The target is Csm2, a type III-A CRISPR-associated protein from a candidate bacterial phylum, or possibly one domain of it: MITKIGFNAVEVQNAAAEYEKVELPKEYRELMDGISRIMSPFVDMSDMAIRGFIFRAIIEWQKRKNKKVAIVLDLSPQERQQMMKQGLDILQEMLAKILKTPSDKQKLQKAVDMAYSAYLHKLMPKKS

The starting binder is a nanobody of 126 residues: QVQLVESGGGLVQAGGSLRLSCAVSGRTSSVDSMGWFRQAPGKEREFVAGIIKSFDTYYVADSAKGRFTISRDNAKNSVYLQMDSLKPEDTALYYCAAADKMLFSGYYDPDKYNYWGQGTQVTVSS

The two are predicted to dock like this:
């Protein structure tokens, strides 16, 4: 039995409502599907809210790179992997700030680490 | 229930500037993306520039990059297209369009926009 990590309800609702209005490229929608599926057992929020926070983390990553470009990105494979690693770190930062229980921060870090590990395994094509 | 009215079109010499305005009324809170499109006679509508309201994110078509700037004025519920270094090829009917989604993709596709103005003519003479 895994007790899901709890978060501020208003912030969770706001993230979900925001994401309902977002139109992303197929590649990014598929990425969010994968991350959301992995994180869903650990976090007490809807799939739409999980995706909302992932979306915010990607936007914040772009802002930190001093980019004014839309999320529809001409990223190299290496840049995309950097975005994923650093973007999930930003997601951890964002979610940690709205934890109901601050001691859940390490449990949250484990969930984020699992998502990154699974992303690397599933989204990196095998080379023959 | 969103109404868009363009203004600011006209005749201008090549190399000149124009500023188009789009006044937005009605249910303005439902508008999350705005775009400028243009259509020359015998051609399809083409994307010129767009903006996502919530994130101040903007896009400019390659043909307009470096020459056109999209901006907004929330107090006036208006979106602007500043057009500099105009060329005869920019001659077209310019339309303002709005969508009730944040278009991080498909912003160039007219079918993604819910509301349209009637257009303002821009004519660039050589």
């Amino acid at each position: 039995m895994i007790t899901k990590i709890g978060f501020n309800a208003v912030e969770v609702q706001n993230a979900a409502a925001e994401y309902e209005k977002v139109e992303l490229p197929k590649e990014y929608r598929e990425l969010m599907d994968g991350i959301s599926r992995i994180m869903s057992p650990f976090v007490d929020m809807s799939d739409m809210a999980i995706r909302g926070f992932i979306f915010r983390a990607i936007i914040e990553w772009q802002k930190r790179k001093n980019k004014k470009v839309a999320i529809v990105l001409d990223l190299s494979p290496q840049e995309r992997q950097q975005m994923m690693k650093q973007g999930l770190d930003i997601l951890q930062e964002m979610l940690a700030k709205i934890l109901k229980t601050p001691s859940d921060k390490q449990k949250l870090q484990k969930a984020v680490d699992m998502a990154y590990s699974a992303y690397l395994h599933k989204l990196m094509p095998k080379k023959s | 229930q969103v109404q868009l009215v363009e203004s600011g079109g006209g005749l201008v010499q090549a190399g000149g500037s124009l500023r188009l305005s789009c006044a937005v009324s009605g249910r303005t809170s439902s508008v999350d993306s705005m775009g400028w499109f243009r259509q020359a006679p015998g051609k399809e509508r083409e994307f010129v520039a767009g903006i996502i309201k919530s994130f101040d994110t903007y896009y400019v078509a390659d043909s307009a990059k470096g020459r056109f700037t999209i901006s907004r004025d929330n107090a006036k519920n208006s979106v602007y297209l500043q057009m500099d270094s105009l060329k005869p090829e920019d001659t077209a009917l310019y339309y303002c369009a709005a969508a009730d989604k944040m278009l991080f993709s498909g912003y160039y596709d007219p079918d993604k926009y819910n509301y349209w103005g009637q257009g303002t003519q821009v004519t660039v003479s050589s």

The site joins a stretch of the target from Glu18 to Pro25, where a helix runs out into a loop, with the helical residues Phe55 and Ile59 and a second loop around Ala70. In the starting design, binder residues 102 to 105 in CDR3 lie along the first stretch, making backbone hydrogen bonds with target Lys21 and Glu23. CDR2 faces the helical residues and the second loop, while Asp32 in CDR1 forms a salt bridge with target Lys21.

Numbering runs sequentially along each chain and follows no antibody scheme. Note that both chains start out with a Phe55. Each trial makes one mutation in the reference, meaning the best design so far. All structures and effects here are predictions from a model, and none has been checked by experiment.

Trial 1 puts leucine in place of the binder's Phe55, in CDR2, and predicted binding is sharply reduced. The phenylalanine rests against target Glu18, Phe55 and Ile59, whereas the leucine variant cannot be placed reliably on the target. Leucine is also hydrophobic, so the loss suggests that this surface needs the reach or flat face of an aromatic ring.

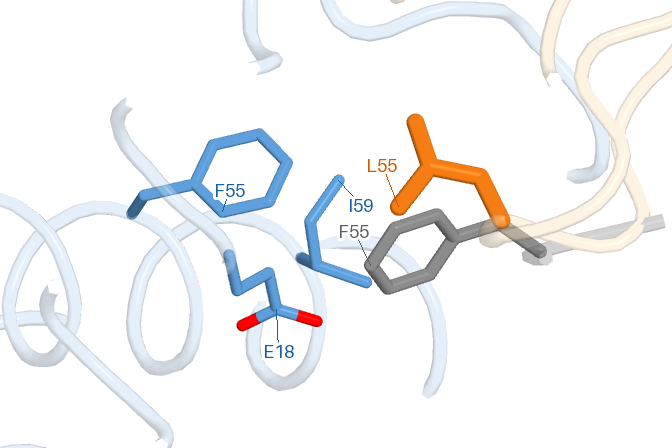
Leucine (orange) in place of binder Phe55 (gray), with the variant laid onto the earlier design's pose and target Glu18, Phe55 and Ile59 in blue. Each close-up shows one of several predicted models, with close polar atoms joined by dashes; the text counts only contacts that most of the models share.

Trial 2, valine in place of Thr57 in CDR2, leaves predicted binding essentially unchanged. Threonine only grazes target Ala70. Valine, similar in shape but nonpolar, reaches target Ile71, while binder Ser105 loses its hydrogen bond to the backbone of target Leu24. These changes may offset each other, and the reference keeps threonine.

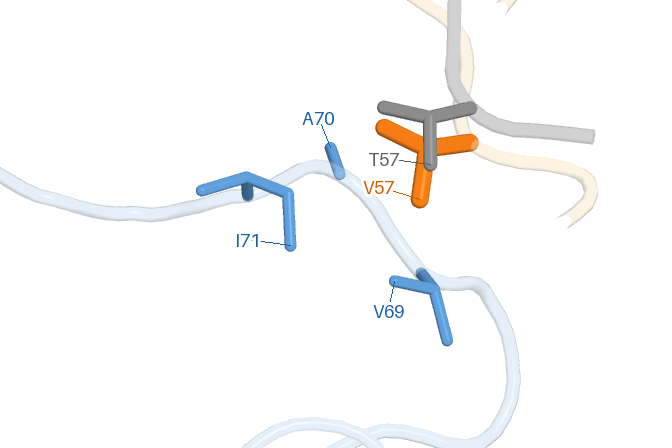
Valine in place of binder Thr57, beside target Val69, Ala70 and Ile71.

In trial 3, methionine in place of Tyr59 in CDR2 is computed to be unfavorable. The tyrosine lies against target Ala70, and with methionine the model finds no convincing arrangement of the complex. A rigid ring may support this edge of the interface better than a flexible chain. Tyr59 stays.

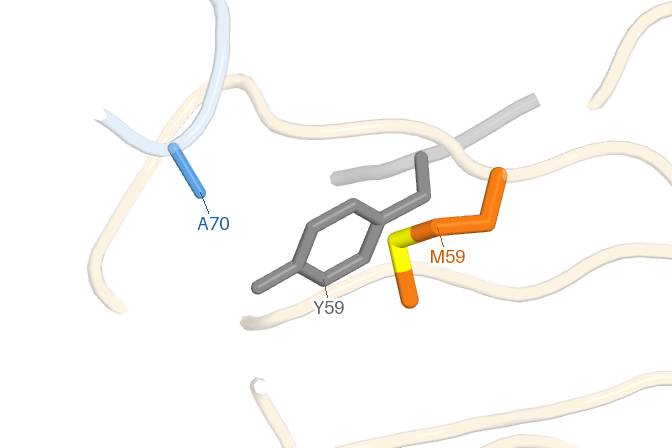
Methionine in place of binder Tyr59, near target Ala70.

Trial 4 puts aspartate in place of Ser105 in CDR3, and predicted binding is improved. Both residues make a backbone hydrogen bond with target Glu23 and touch target Pro25. The serine's hydrogen bond to the backbone of target Leu24 gives way to packing against that residue, and binder Met102 loses contact with target Glu18. No salt bridge appears, so the contacts do not readily explain the gain. The Asp105 design becomes the reference.

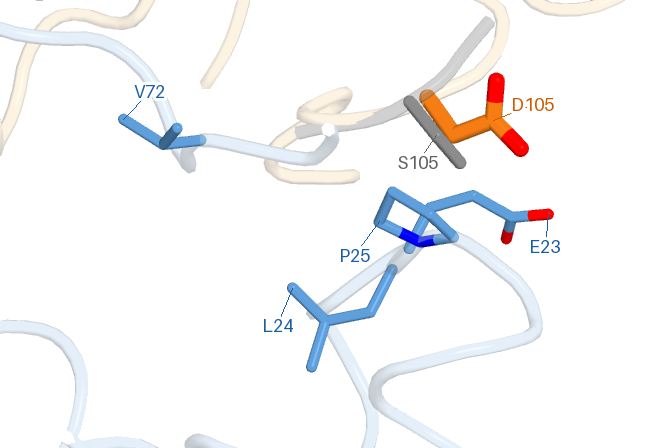
Aspartate in place of binder Ser105, with target Glu23, Leu24, Pro25 and Val72.

With tyrosine in place of the binder's Phe55 in trial 5, the modelled interaction gets stronger. The ring still sits against target Phe55 and Ile59, and the residue now also forms a hydrogen bond with target Glu18. Tyrosine plausibly suits this boundary between nonpolar and charged surface because it keeps the aromatic ring and adds a hydroxyl that can donate to a carboxylate. Tyr55 is carried forward with Asp105.

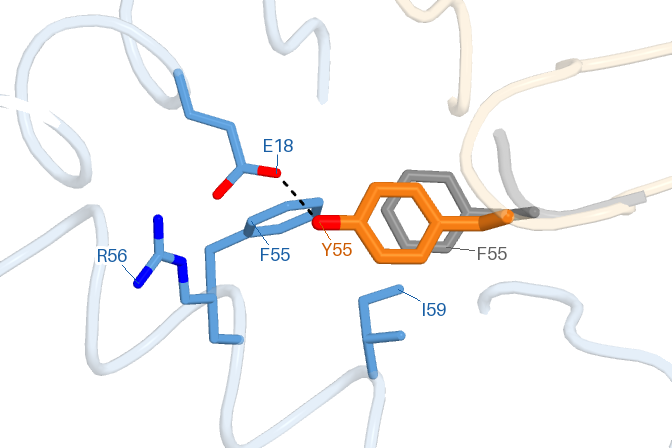
Tyrosine in place of binder Phe55, with target Glu18, Phe55, Arg56 and Ile59.

Trial 6, tryptophan in place of Lys101 in CDR3, gives a predicted loss. Either side chain lies against target Lys21, and the variant also brings binder Tyr58 into contact with target Lys68. The contacts offer no clear cause, although the bulky indole may be awkward for the loop to accommodate. An added contact does not guarantee a predicted gain, and Lys101 is retained.

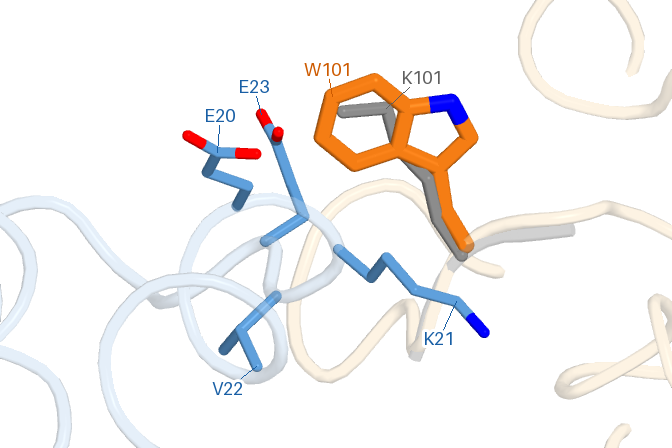
Tryptophan in place of binder Lys101, alongside target Glu20, Lys21, Val22 and Glu23.

In trial 7, with glycine in place of Phe104 in CDR3, predicted binding is far weaker. The phenylalanine nestles among target Val22, Leu24, Phe55, Ile59 and Ile71, and its backbone hydrogen bonds with target Glu23. The glycine variant has no dependable position on the target. Removing the ring probably leaves this hydrophobic cluster uncovered, and glycine's flexibility may also loosen the loop. The reference keeps Phe104.

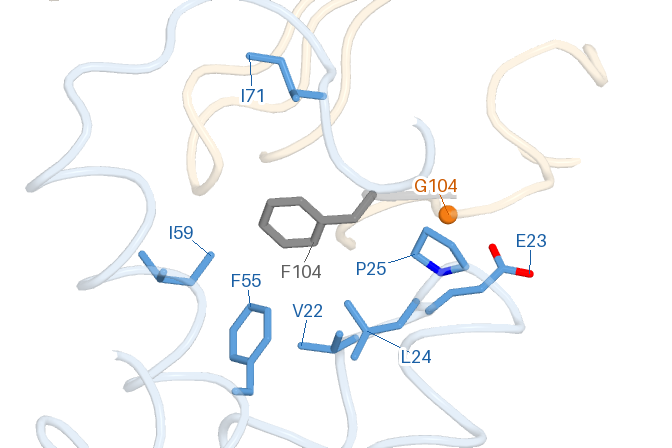
Glycine in place of binder Phe104, among target Val22 to Pro25, Phe55, Ile59 and Ile71.

Trial 8 puts methionine in place of Asp100 in CDR3, and predicted binding is about the same. Both residues merely brush target Lys21, and the only other change is that binder Phe104 loses contact with target Val22. Position 100 seems too peripheral for the loss of its charge to matter much. The mutation is not kept.

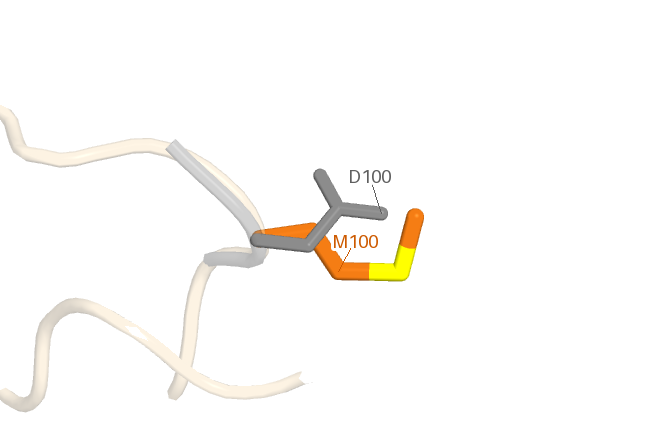
Methionine in place of binder Asp100, with no target residue close enough to be drawn.

Trial 9, glutamate in place of Met102 in CDR3, produces a large predicted loss. Methionine leans on target Val22 while its backbone pairs with target Lys21 and Glu23. With glutamate, the model no longer settles on a bound arrangement. A likely reason is the cost of placing a carboxylate against nonpolar surface, in a stretch of the target already rich in glutamate. Met102 remains.

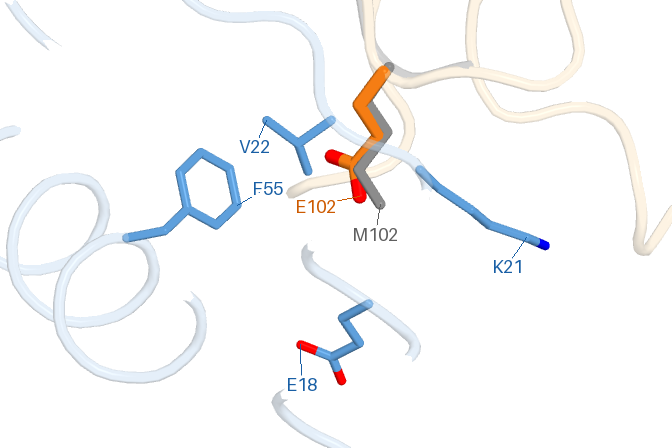
Glutamate in place of binder Met102, with target Glu18, Lys21, Val22 and Phe55.

In trial 10, tyrosine in place of the binder's Asp105 is computed to be strongly unfavorable. Tyrosine preserves the backbone hydrogen bond with target Glu23 and the packing against target Leu24 and Pro25. Binder Phe104 loses contact with target Val22, but that also happens in trial 8 without a penalty, so the contacts leave this result unexplained. Since serine and aspartate both fare better, the position may prefer a small polar residue. Asp105 is kept.

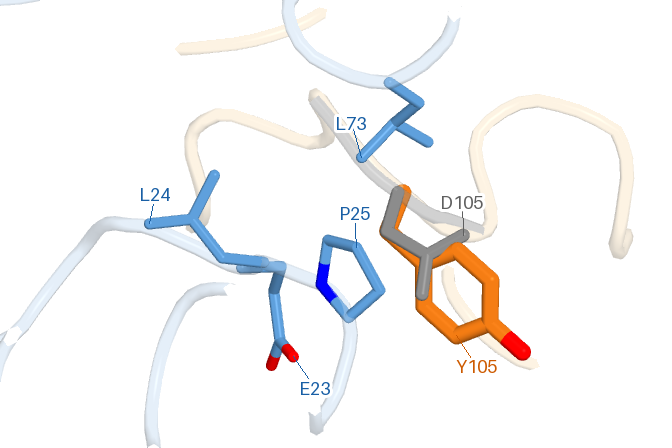
Tyrosine in place of binder Asp105, with target Glu23, Leu24, Pro25 and Leu73.

Trial 11 puts tyrosine in place of the binder's Thr57, and the modelled interaction gets weaker. In the current reference, threonine is more engaged than at the start: it touches target Val69 and Ala70 and hydrogen bonds to the Val69 backbone. Tyrosine keeps the packing but loses that bond. Because valine is tolerated in trial 2, albeit in an earlier design, a compact branched shape may matter as well as the hydroxyl. Threonine stays.

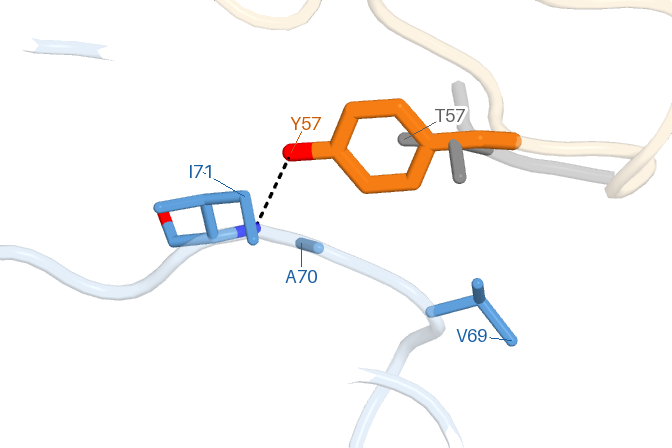
Tyrosine in place of binder Thr57, beside target Val69, Ala70 and Ile71.

With asparagine in place of Tyr58 in CDR2, trial 12 shows no appreciable change in predicted binding. Although Tyr58 touches target Lys68 in the starting design, it has no lasting contact in the current reference, and neither does asparagine. This probably explains why so different a side chain is tolerated. The reference is left as it is.

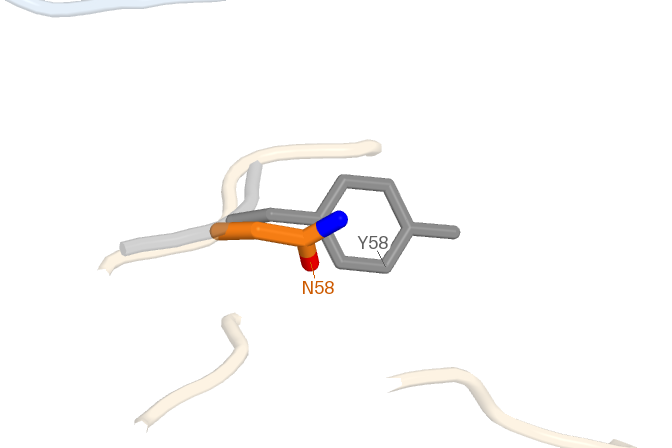
Asparagine in place of binder Tyr58, with no target residue near enough to appear.

Trial 13 puts glutamate in place of the binder's Phe104, and predicted binding is greatly reduced. The ring's place among target Val22, Leu24, Phe55, Ile59 and Ile71 is offered to a charged group, and the variant cannot be docked with any certainty. Together with the glycine result, this suggests that simply having a side chain is not enough and that the cluster needs a sizeable nonpolar partner. Phe104 is retained.

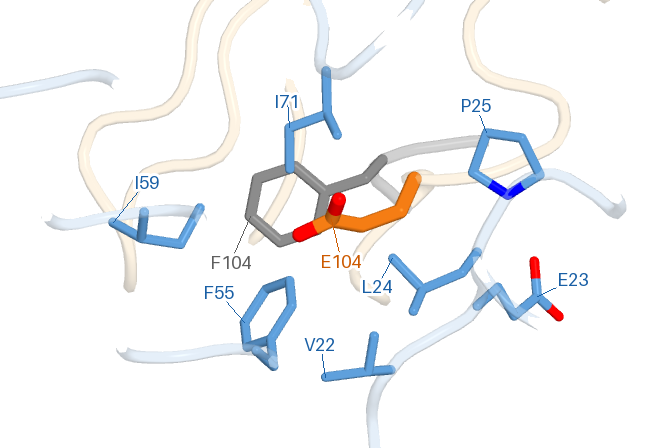
Glutamate in place of binder Phe104, among target Val22 to Pro25, Phe55, Ile59 and Ile71.

In trial 14, glutamine in place of the binder's Met102 makes the modelled interaction much weaker. The backbone hydrogen bonds with target Lys21 and Glu23 survive, but the packing against target Val22 disappears. Glutamine is neutral and close to methionine in size, so charge alone is unlikely to explain trial 9. Both results point to a need for a hydrophobic side chain, and methionine stays.

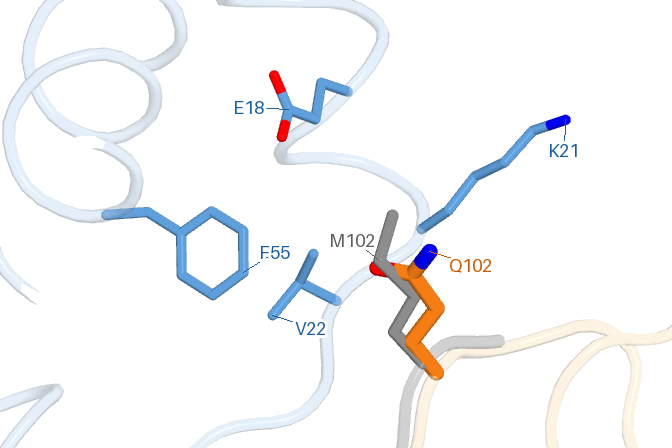
Glutamine in place of binder Met102, with target Glu18, Lys21, Val22 and Phe55.

Trial 15, lysine in place of Ser54 in CDR2, gives a predicted gain. Serine makes no persistent contact with the target, whereas lysine forms a salt bridge with target Glu18. Its length and positive charge apparently let it reach the same carboxylate that accepts a hydrogen bond from binder Tyr55. Lys54 joins Tyr55 and Asp105 in the reference.

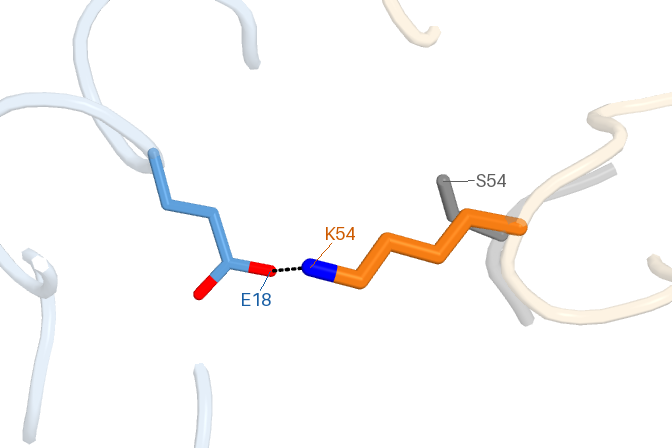
Lysine in place of binder Ser54, near target Glu18.

Trial 16 puts glutamine in place of the binder's Tyr55, and predicted binding is much weaker. Tyrosine hydrogen bonds with target Glu18 and lies against target Phe55, Ile59 and Val69, whereas glutamine scarcely reaches Ile59. The salt bridge from binder Lys54 is also lost, as are the contacts of binder Thr57 with target Ala70 and binder Lys101 with target Glu23. Binder Met102 now touches target Phe55 and binder Lys112 forms a salt bridge with target Glu23, but these do not compensate. As with leucine, the missing ring is the likely cause, and it may also help position its neighbors. Tyr55 is kept.

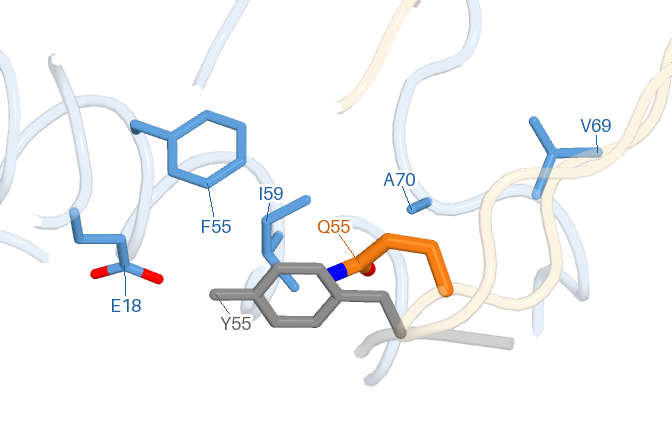
Glutamine in place of binder Tyr55, with target Glu18, Phe55, Ile59, Val69 and Ala70.

The best design overall is that of trial 15, with lysine in place of Ser54, tyrosine in place of Phe55 and aspartate in place of Ser105. Its predicted binding is far stronger than that of the starting nanobody, though the modelled interface is only moderately certain.

Its sequence is: QVQLVESGGGLVQAGGSLRLSCAVSGRTSSVDSMGWFRQAPGKEREFVAGIIKKYDTYYVADSAKGRFTISRDNAKNSVYLQMDSLKPEDTALYYCAAADKMLFDGYYDPDKYNYWGQGTQVTVSS

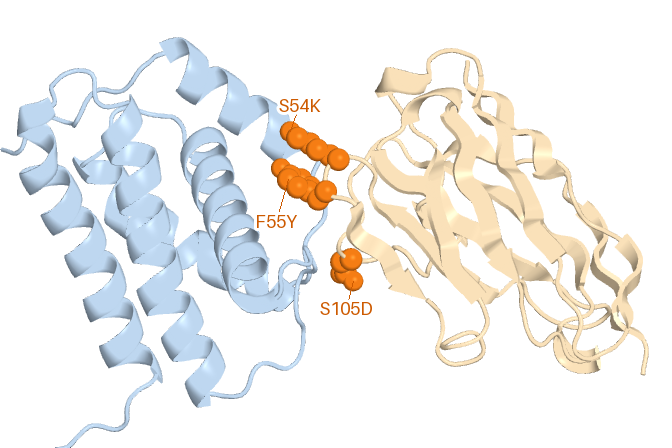
The whole final complex, with the target in pale blue, the binder in pale orange and the mutated side chains Lys54, Tyr55 and Asp105 as orange spheres.

Against this target, the predictions favor a binder whose CDR3 backbone pairs with target Lys21 and Glu23 while its side chains cover the adjoining hydrophobic surface. Binder positions 104, 102 and 55 appear to carry the interface. They call for a large nonpolar residue such as phenylalanine at 104, a hydrophobic chain such as methionine at 102, and an aromatic ring at 55, preferably tyrosine, which also hydrogen bonds with target Glu18.

Around this core, the predictions favor lysine at 54 to pair with the same glutamate, aspartate at 105, and a compact residue such as threonine at 57, with binder Tyr59 and Lys101 left in place. Binder positions 58 and 100 each tolerate the one substitution tried. The changes to avoid, as modelled, are polar or charged residues at 102, glycine or an acidic residue at 104, loss of the ring at 55, and bulky aromatics at 57, 101 or 105.